# Changing a nanobody against a DUF968 protein

The target is a DUF968 domain-containing protein from Burkholderiales.

Target sequence: MTRAEMIHKGKLAELGCLACLRIHGPHAPGPVELHHYRGGGWGRGDFRTLVPLCPDHHRGPLGIHGLGTKGFDKHYPFTQRDLLDDALRLTA

Starting nanobody, numbered sequentially: QVQLQESGGGLVQAGGSLRLSCAASGSTFNPLVTDWDRQAPGKQRELVATIMYRGSTEYADSVKGRFTISRDNAKNTVYLQMNSLKPEDTAVYYCNALGYLNGLRLSDYWGQGTQVTVSS

Computed backbone of the complex, before any changes:
């Protein structure tokens, strides 16, 4: 893991779940999982595609895995791409 | 509508200190990231210091050990304490904040800048 990747992942973990931040605003720390946004090239886990999410919004029934890509984007007033764009702006 | 207002700039002799303030006016704006940038004449803007909403900080190498960024949550104000100032610190200093206003769209806001001049 490169130094740049390590720094980026650390910043993402510090942000916390970006879905929760949009829904609830700043909140107490909790577990964070790093989800690769699918929308770029194939075959690589580019760390710049990572979106930090809590287990509920990542793997839960109303998370990306539970709702699927289209379901998640329909359920919330924001999309996975919005969250990725937020992640990139907040860590730049 | 959120506006950022910098204050605390001025003229100071080398080795001196200044404290810059960045306050949000007109609303309860709770940014996720606040930066101090600076721009000297004829130079590109550079990031000086960053504070994230949970308190972690980062600094440009050129200011580490001399500058300290901090946040007073009660006053909704971010500070830049600048010690051991050098003529090369002469610049316009800008604060920039990123956050969600009204909960949906990540937005950035800038102040107008405050001049810091360090004489030798």
């Amino acid at each position: 893991m490169t130094r740049a990747e390590m720094i980026h992942k650390g910043k993402l973990a510090e942000l916390g779940c970006l879905a929760c931040l949009r829904i609830h605003g700043p909140h107490a720390p909790g577990p964070v999982e790093l989800h690769h946004y699918r929308g770029g090239g194939w075959g690589r886990g580019d760390f710049r595609t990572l979106v930090p999410l809590c287990p509920d919004h990542h793997r839960g029934p109303l998370g990306i895995h539970g709702l699927g890509t289209k379901g998640f984007d329909k359920h919330y007033p924001f999309t996975q791409r919005d969250l990725l764009d937020d992640a990139l702006r907040l860590t730049a | 509508q959120v506006q950022l207002q910098e204050s605390g700039g001025g003229l100071v002799q080398a080795g001196g200190s200044l404290r810059l303030s960045c306050a949000a006016s007109g609303s309860t704006f709770n940014p996720l990231v606040t930066d101090w940038d600076r721009q000297a004449p004829g130079k590109q803007r550079e990031l000086v210091a960053t504070i994230m909403y949970r308190g972690s900080t980062e600094y440009a190498d050129s200011v580490k050990g001399r500058f300290t960024i901090s946040r007073d949550n009660a006053k909704n104000t971010v500070y830049l304490q600048m010690n051991s100032l050098k003529p090369e610190d002469t610049a316009v200093y800008y604060c920039n904040a990123l956050g969600y206003l009204n909960g949906l769209r990540l937005s950035d806001y800038w102040g107008q800048g405050t001049q810091v001049t360090v004489s030798s």

All structures and binding outcomes here are computed predictions, and none comes from an assay.

## Variant 1

Asn30Gly, Arg54Leu, Ser56Pro and Asp108Asn together gave a large predicted loss against the starting design. In CDR2, Arg54 had hydrogen-bonded to the backbone of target His27 and Ala28, which leucine's side chain cannot do. In CDR3, Asp108 had formed a salt bridge with target Arg89, which neutral asparagine cannot replace. The variant could not be placed reliably, so these explanations are inferences.

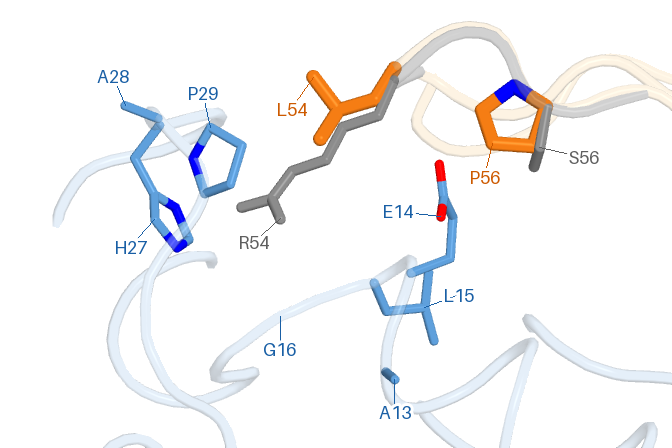
Arg54Leu and Ser56Pro overlaid on the earlier pose near target Glu14, His27 and Ala28, with old side chains gray, new ones orange and target residues blue. In every panel, a dashed line is a polar contact in that particular model; a bond that most other predictions lack is treated as absent in the text.

## Variant 2

Tyr100Asn alone sent computed binding sharply down. This CDR3 tyrosine had rested against target Leu21, Arg22 and Asp86, hydrogen-bonding to the aspartate. Asparagine can form hydrogen bonds too, but probably lacks the reach and broad surface needed here.

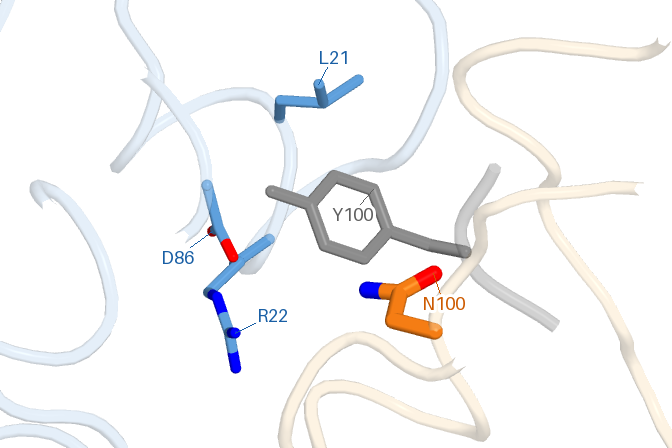
Tyr100Asn beside target Leu21, Arg22 and Asp86.

## Variant 3

Leu106Tyr was predicted to be very harmful. In CDR3, Leu106 had nestled against target Asp86, Arg89 and Leu90, with its backbone hydrogen-bonded to Arg89. A long, rigid ring may crowd that helical surface and displace the backbone.

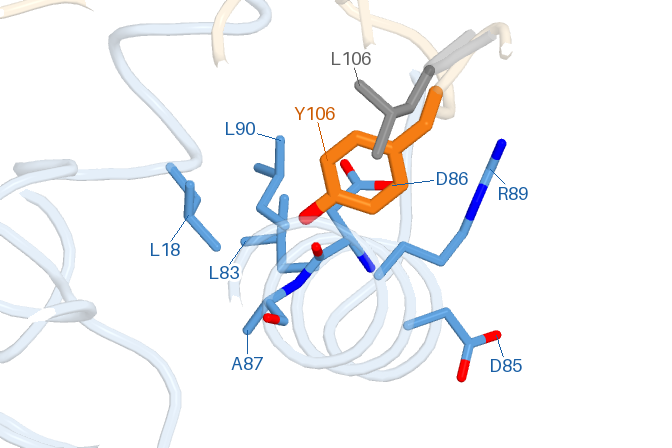
Leu106Tyr overlaid on the earlier pose near target Asp86, Arg89 and Leu90.

## Variant 4

With Met52Glu, the nanobody was far less likely to bind, by the model. This CDR2 methionine had covered target Glu14 and Leu15. Glutamate would put a negative charge beside another acid and a hydrophobic side chain, probably a poor match for both.

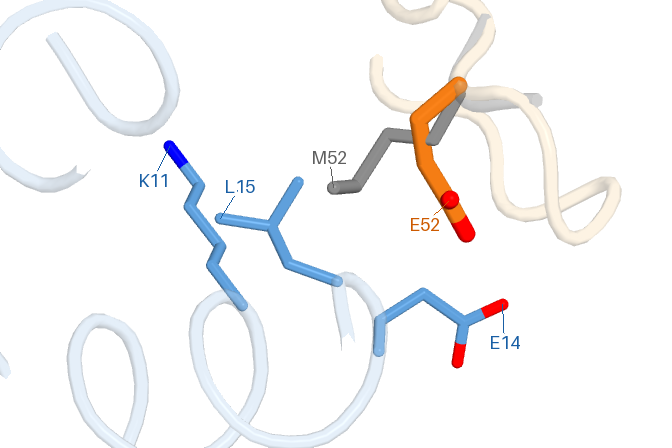
Met52Glu overlaid on the earlier pose near target Lys11, Glu14 and Leu15.

## Variant 5

Tyr100Leu brought a large predicted loss. Leucine could offer target Leu21 a hydrophobic partner, but has neither the ring nor a hydroxyl for target Asp86. Taken with the asparagine result, this suggests that neither polarity nor hydrophobicity alone is enough.

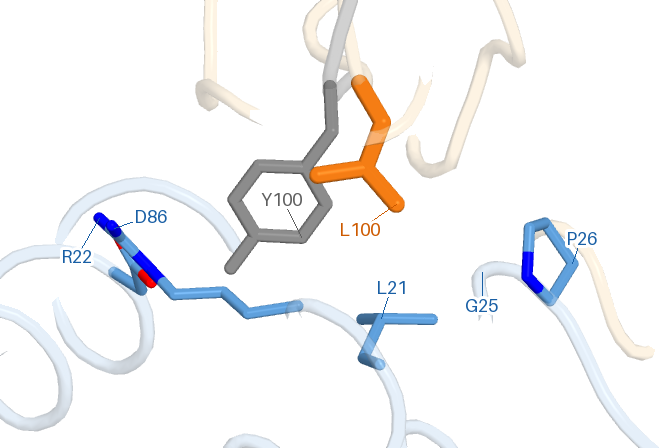
Tyr100Leu beside target Leu21, Arg22 and Asp86.

## Variant 6

Val33Ile, Tyr53Phe, Arg54Leu and Tyr100Lys were predicted to diminish binding greatly. In CDR1, Val33 had touched target Leu90. In CDR2, Tyr53 had hydrogen-bonded to the backbone of target Leu15 while contacting Leu15, Leu21 and Pro26. Phenylalanine keeps the ring without the hydroxyl, but its effect cannot be separated from losing Arg54 and Tyr100.

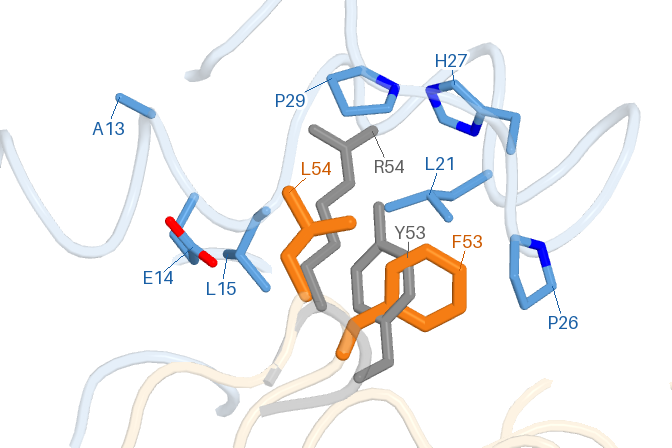
Arg54Leu and Tyr53Phe overlaid on the earlier pose near target Leu15, Pro26 and His27.

## Variant 7

Combining Tyr53Lys, Glu58Ser, Leu104Met and Ser107Asn drove computed binding far down. Lysine would bring charge to the hydrophobic patch under Tyr53, while serine cannot keep the salt bridge between CDR2's Glu58 and target Lys11. Either might matter, though the two CDR3 changes could also have contributed.

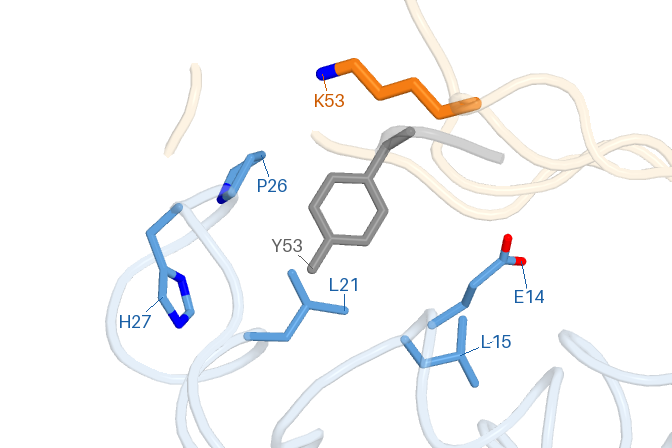
Tyr53Lys beside target Leu15, Leu21 and Pro26.

## Variant 8

Val33Met, Arg54Lys, Gly103Gln and Leu104Glu were predicted to be strongly harmful as a set. Lysine keeps arginine's charge but lacks its flat, branched hydrogen-bonding group. In CDR3, Leu104 had touched target Pro77 and made a backbone hydrogen bond to target Arg22, an arrangement glutamate might disturb. No single cause can be picked out.

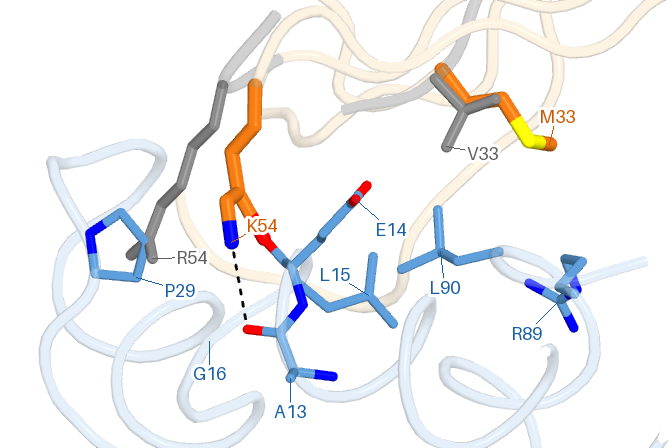
Arg54Lys and Val33Met with target Glu14, Pro29 and Leu90.

## Variant 9

Tyr53Asp on its own made binding much less likely, by the model. Short, charged aspartate is poorly suited to covering target Leu15, Leu21 and Pro26, and cannot normally donate a hydrogen bond to the target's backbone. Tyrosine probably serves both purposes.

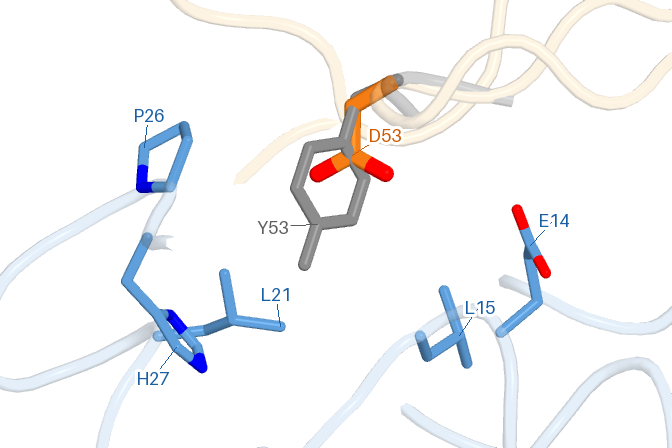
Tyr53Asp overlaid on the earlier pose near target Leu15, Leu21 and Pro26.

## Variant 10

Tyr100Pro, Leu104Phe, Arg105Tyr and Ser107Pro produced a steep predicted loss. Arg105 and Ser107 had only grazed the target, whereas Tyr100 had been central. Besides removing that ring, the changes introduced two prolines, which restrict the backbone and may have reshaped CDR3.

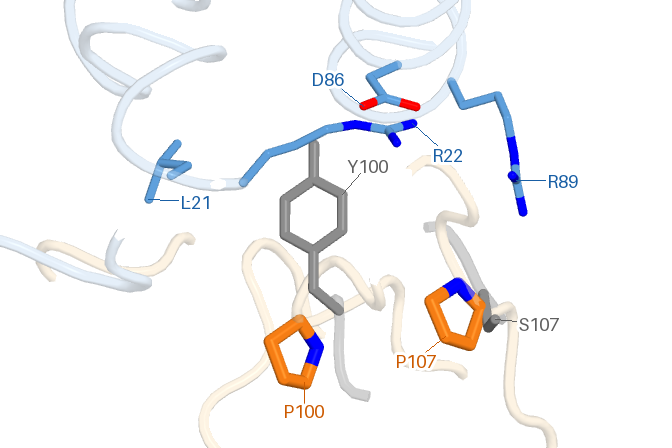
Tyr100Pro and Ser107Pro overlaid on the earlier pose near target Arg22, Asp86 and Arg89.

## Variant 11

For Met52Phe, Tyr100Phe, Leu104Phe and Leu106Met, computed binding fell a long way. All four new side chains are hydrophobic, so shape may matter as much as greasiness. Phe100 also lacks the hydroxyl for target Asp86, although this variant did not isolate that difference.

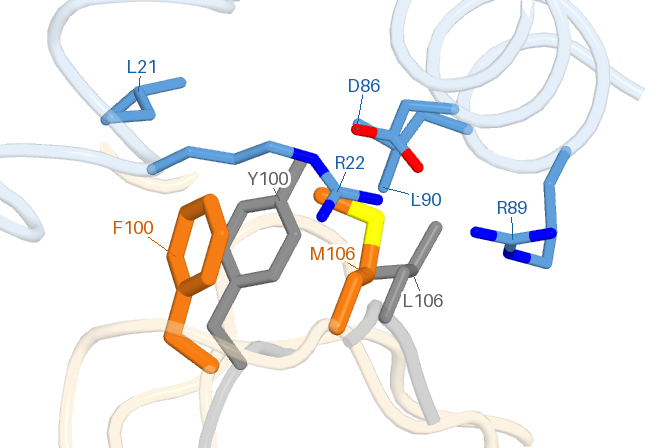
Leu106Met and Tyr100Phe beside target Leu21, Asp86, Arg89 and Leu90.

## Variant 12

Val33Ile, Tyr100Asn, Gly103Lys and Leu106Trp were predicted to diminish binding severely. Tyr100Asn had already done so alone, and tryptophan is even bulkier than the tyrosine tried at 106. Little can therefore be learned about the other two changes.

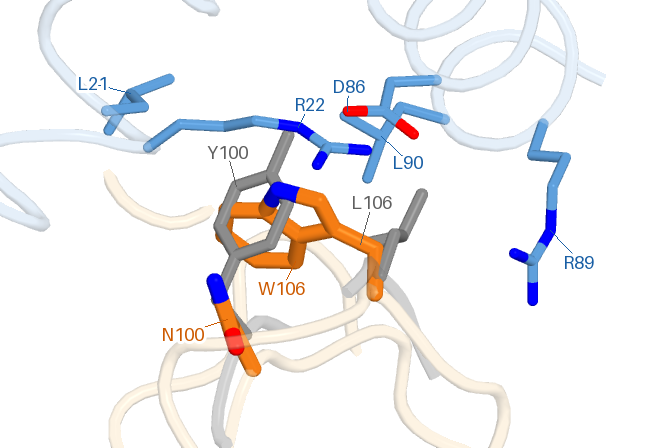
Leu106Trp and Tyr100Asn overlaid on the earlier pose near target Arg22, Asp86 and Leu90.

## Variant 13

Met52Leu, Tyr53Phe, Glu58Asn and Leu104Ile gave a predicted loss, clear but milder than the earlier ones. They preserved hydrophobic character while removing Tyr53's hydroxyl and the charge paired with target Lys11, which may explain the decline. Like every variant so far, this one yielded no dependable binding pose, and the starting design remained the running best.

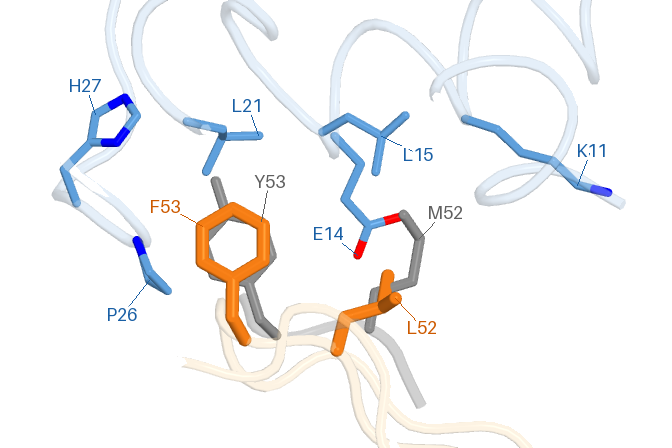
Tyr53Phe and Met52Leu beside target Glu14, Leu15 and Leu21.

## Variant 14

Asn30Phe was predicted to be helpful, and became the running best. In CDR1, asparagine had merely brushed target Pro26, whereas phenylalanine lay against both Gly25 and Pro26. Glycine exposes the backbone and proline offers a nonpolar ring, so this loop plausibly suits a flat aromatic partner.

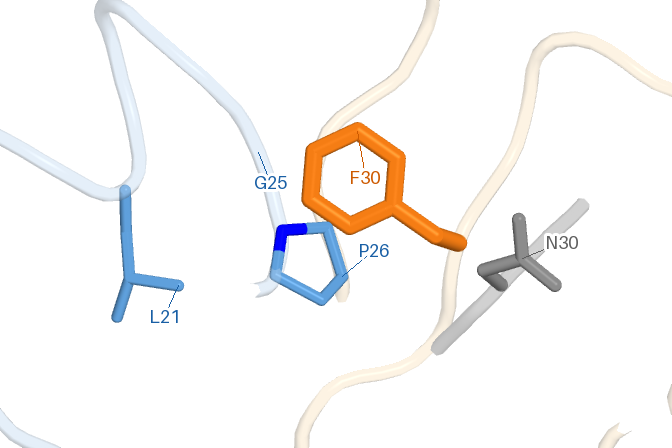
Asn30Phe beside target Leu21, Gly25 and Pro26.

## Variant 15

Arg105His, made on the Phe30 design, left computed binding about level and was not kept. Both side chains only skimmed target Arg22, suggesting that this CDR3 position contributes little.

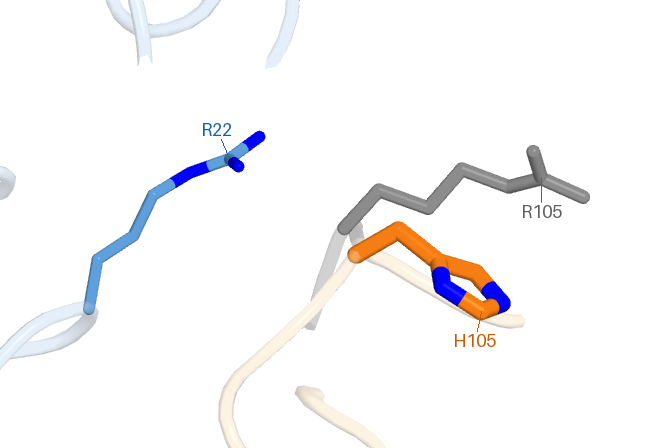
Arg105His beside target Arg22.

## Variant 16

Phe30Tyr, Tyr53Ser, Arg54Asn and Ser56Asp brought a large predicted loss against the running best. In that design, Ser56 hydrogen-bonded to target Glu14, which aspartate might repel. Shortening residues 53 and 54 probably also cost contacts with target Leu15, Pro26 and Pro29. With no reliable pose, the effect of Tyr30 remained unknown.

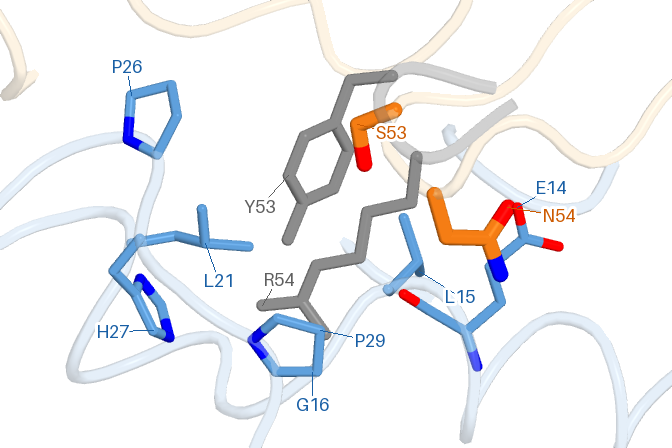
Arg54Asn and Tyr53Ser overlaid on the earlier pose near target Leu15, Pro26 and Pro29.

## Variant 17

Arg105Gln was predicted to be harmless but no help, so the Phe30 design stayed the running best. Glutamine, like arginine and histidine, made only glancing contact with target Arg22. A positive charge seemed unnecessary here.

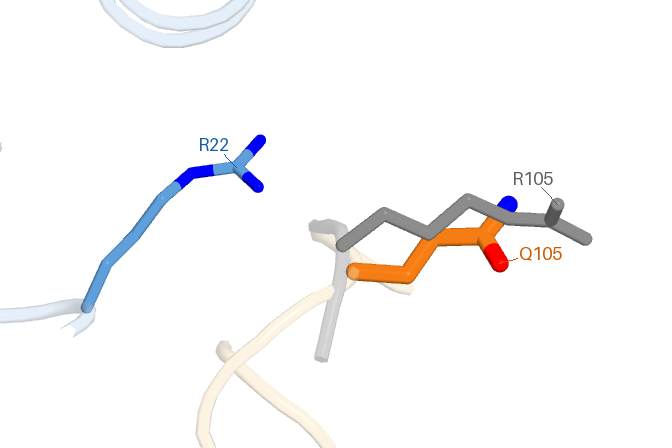
Arg105Gln beside target Arg22.

## Variant 18

Thr28Gly, Ser56Leu, Arg105His and Asp108Glu were together predicted to boost binding, and all were kept. Leu56 gave up serine's side-chain hydrogen bond to target Glu14 but retained the backbone one, and now lay against both Lys11 and Glu14, whose carbon stems can accommodate a hydrophobic neighbor.

Residue 28 in CDR1 had no consistent target contact before or after, and residues 105 and 108 still only grazed the target. Leu56 is thus a plausible source of the gain, but it was never tested alone.

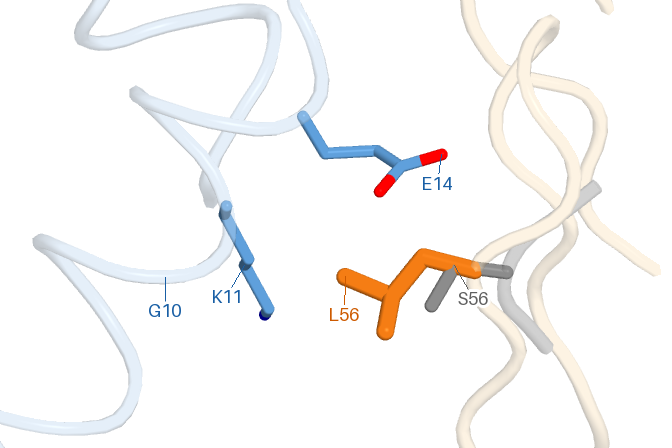
Ser56Leu beside target Gly10, Lys11 and Glu14.

## What this target wants

The best design overall was variant 18, carrying Thr28Gly, Asn30Phe, Ser56Leu, Arg105His and Asp108Glu. Its predicted binding was far better than the start's, with moderate confidence in the interface.

Its sequence: QVQLQESGGGLVQAGGSLRLSCAASGSGFFPLVTDWDRQAPGKQRELVATIMYRGLTEYADSVKGRFTISRDNAKNTVYLQMNSLKPEDTAVYYCNALGYLNGLHLSEYWGQGTQVTVSS

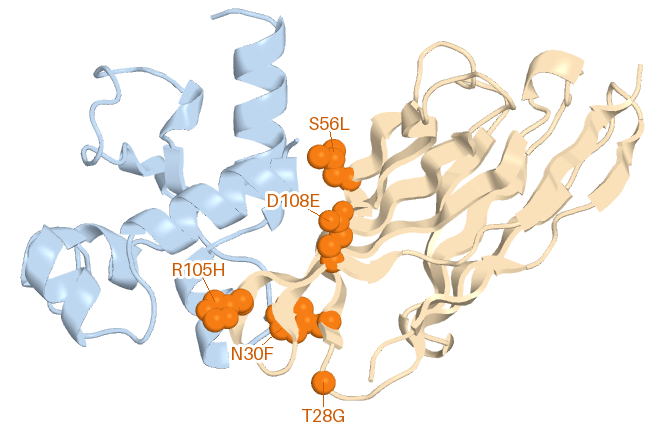
The whole final complex, with the target pale blue, the binder pale orange and side chains that differ from the start as orange spheres.

The predictions favor hydrophobic coverage anchored by hydrogen bonds. In CDR1, that means an aromatic Phe30 against target Leu21, Gly25 and Pro26, with the aliphatic Leu32 and Val33 on target Leu90.

In CDR2, they favor nonpolar Met52 and probably Leu56 along target Lys11 and Glu14, Tyr53 and Arg54 bonding to the target's backbone, and acidic Glu58 paired with target Lys11. In CDR3, they favor Tyr100 reaching target Asp86, with compact leucines at 98 and 106 against target Arg89 and Leu90. Position 105 tolerated different polar side chains.

The predictions argue most directly against acids at 52 or 53, smaller replacements for Tyr100 and a bulky ring at 106. Support for the other positions, apart from 30 and 105, rests on modelled contacts or combined changes and is less certain.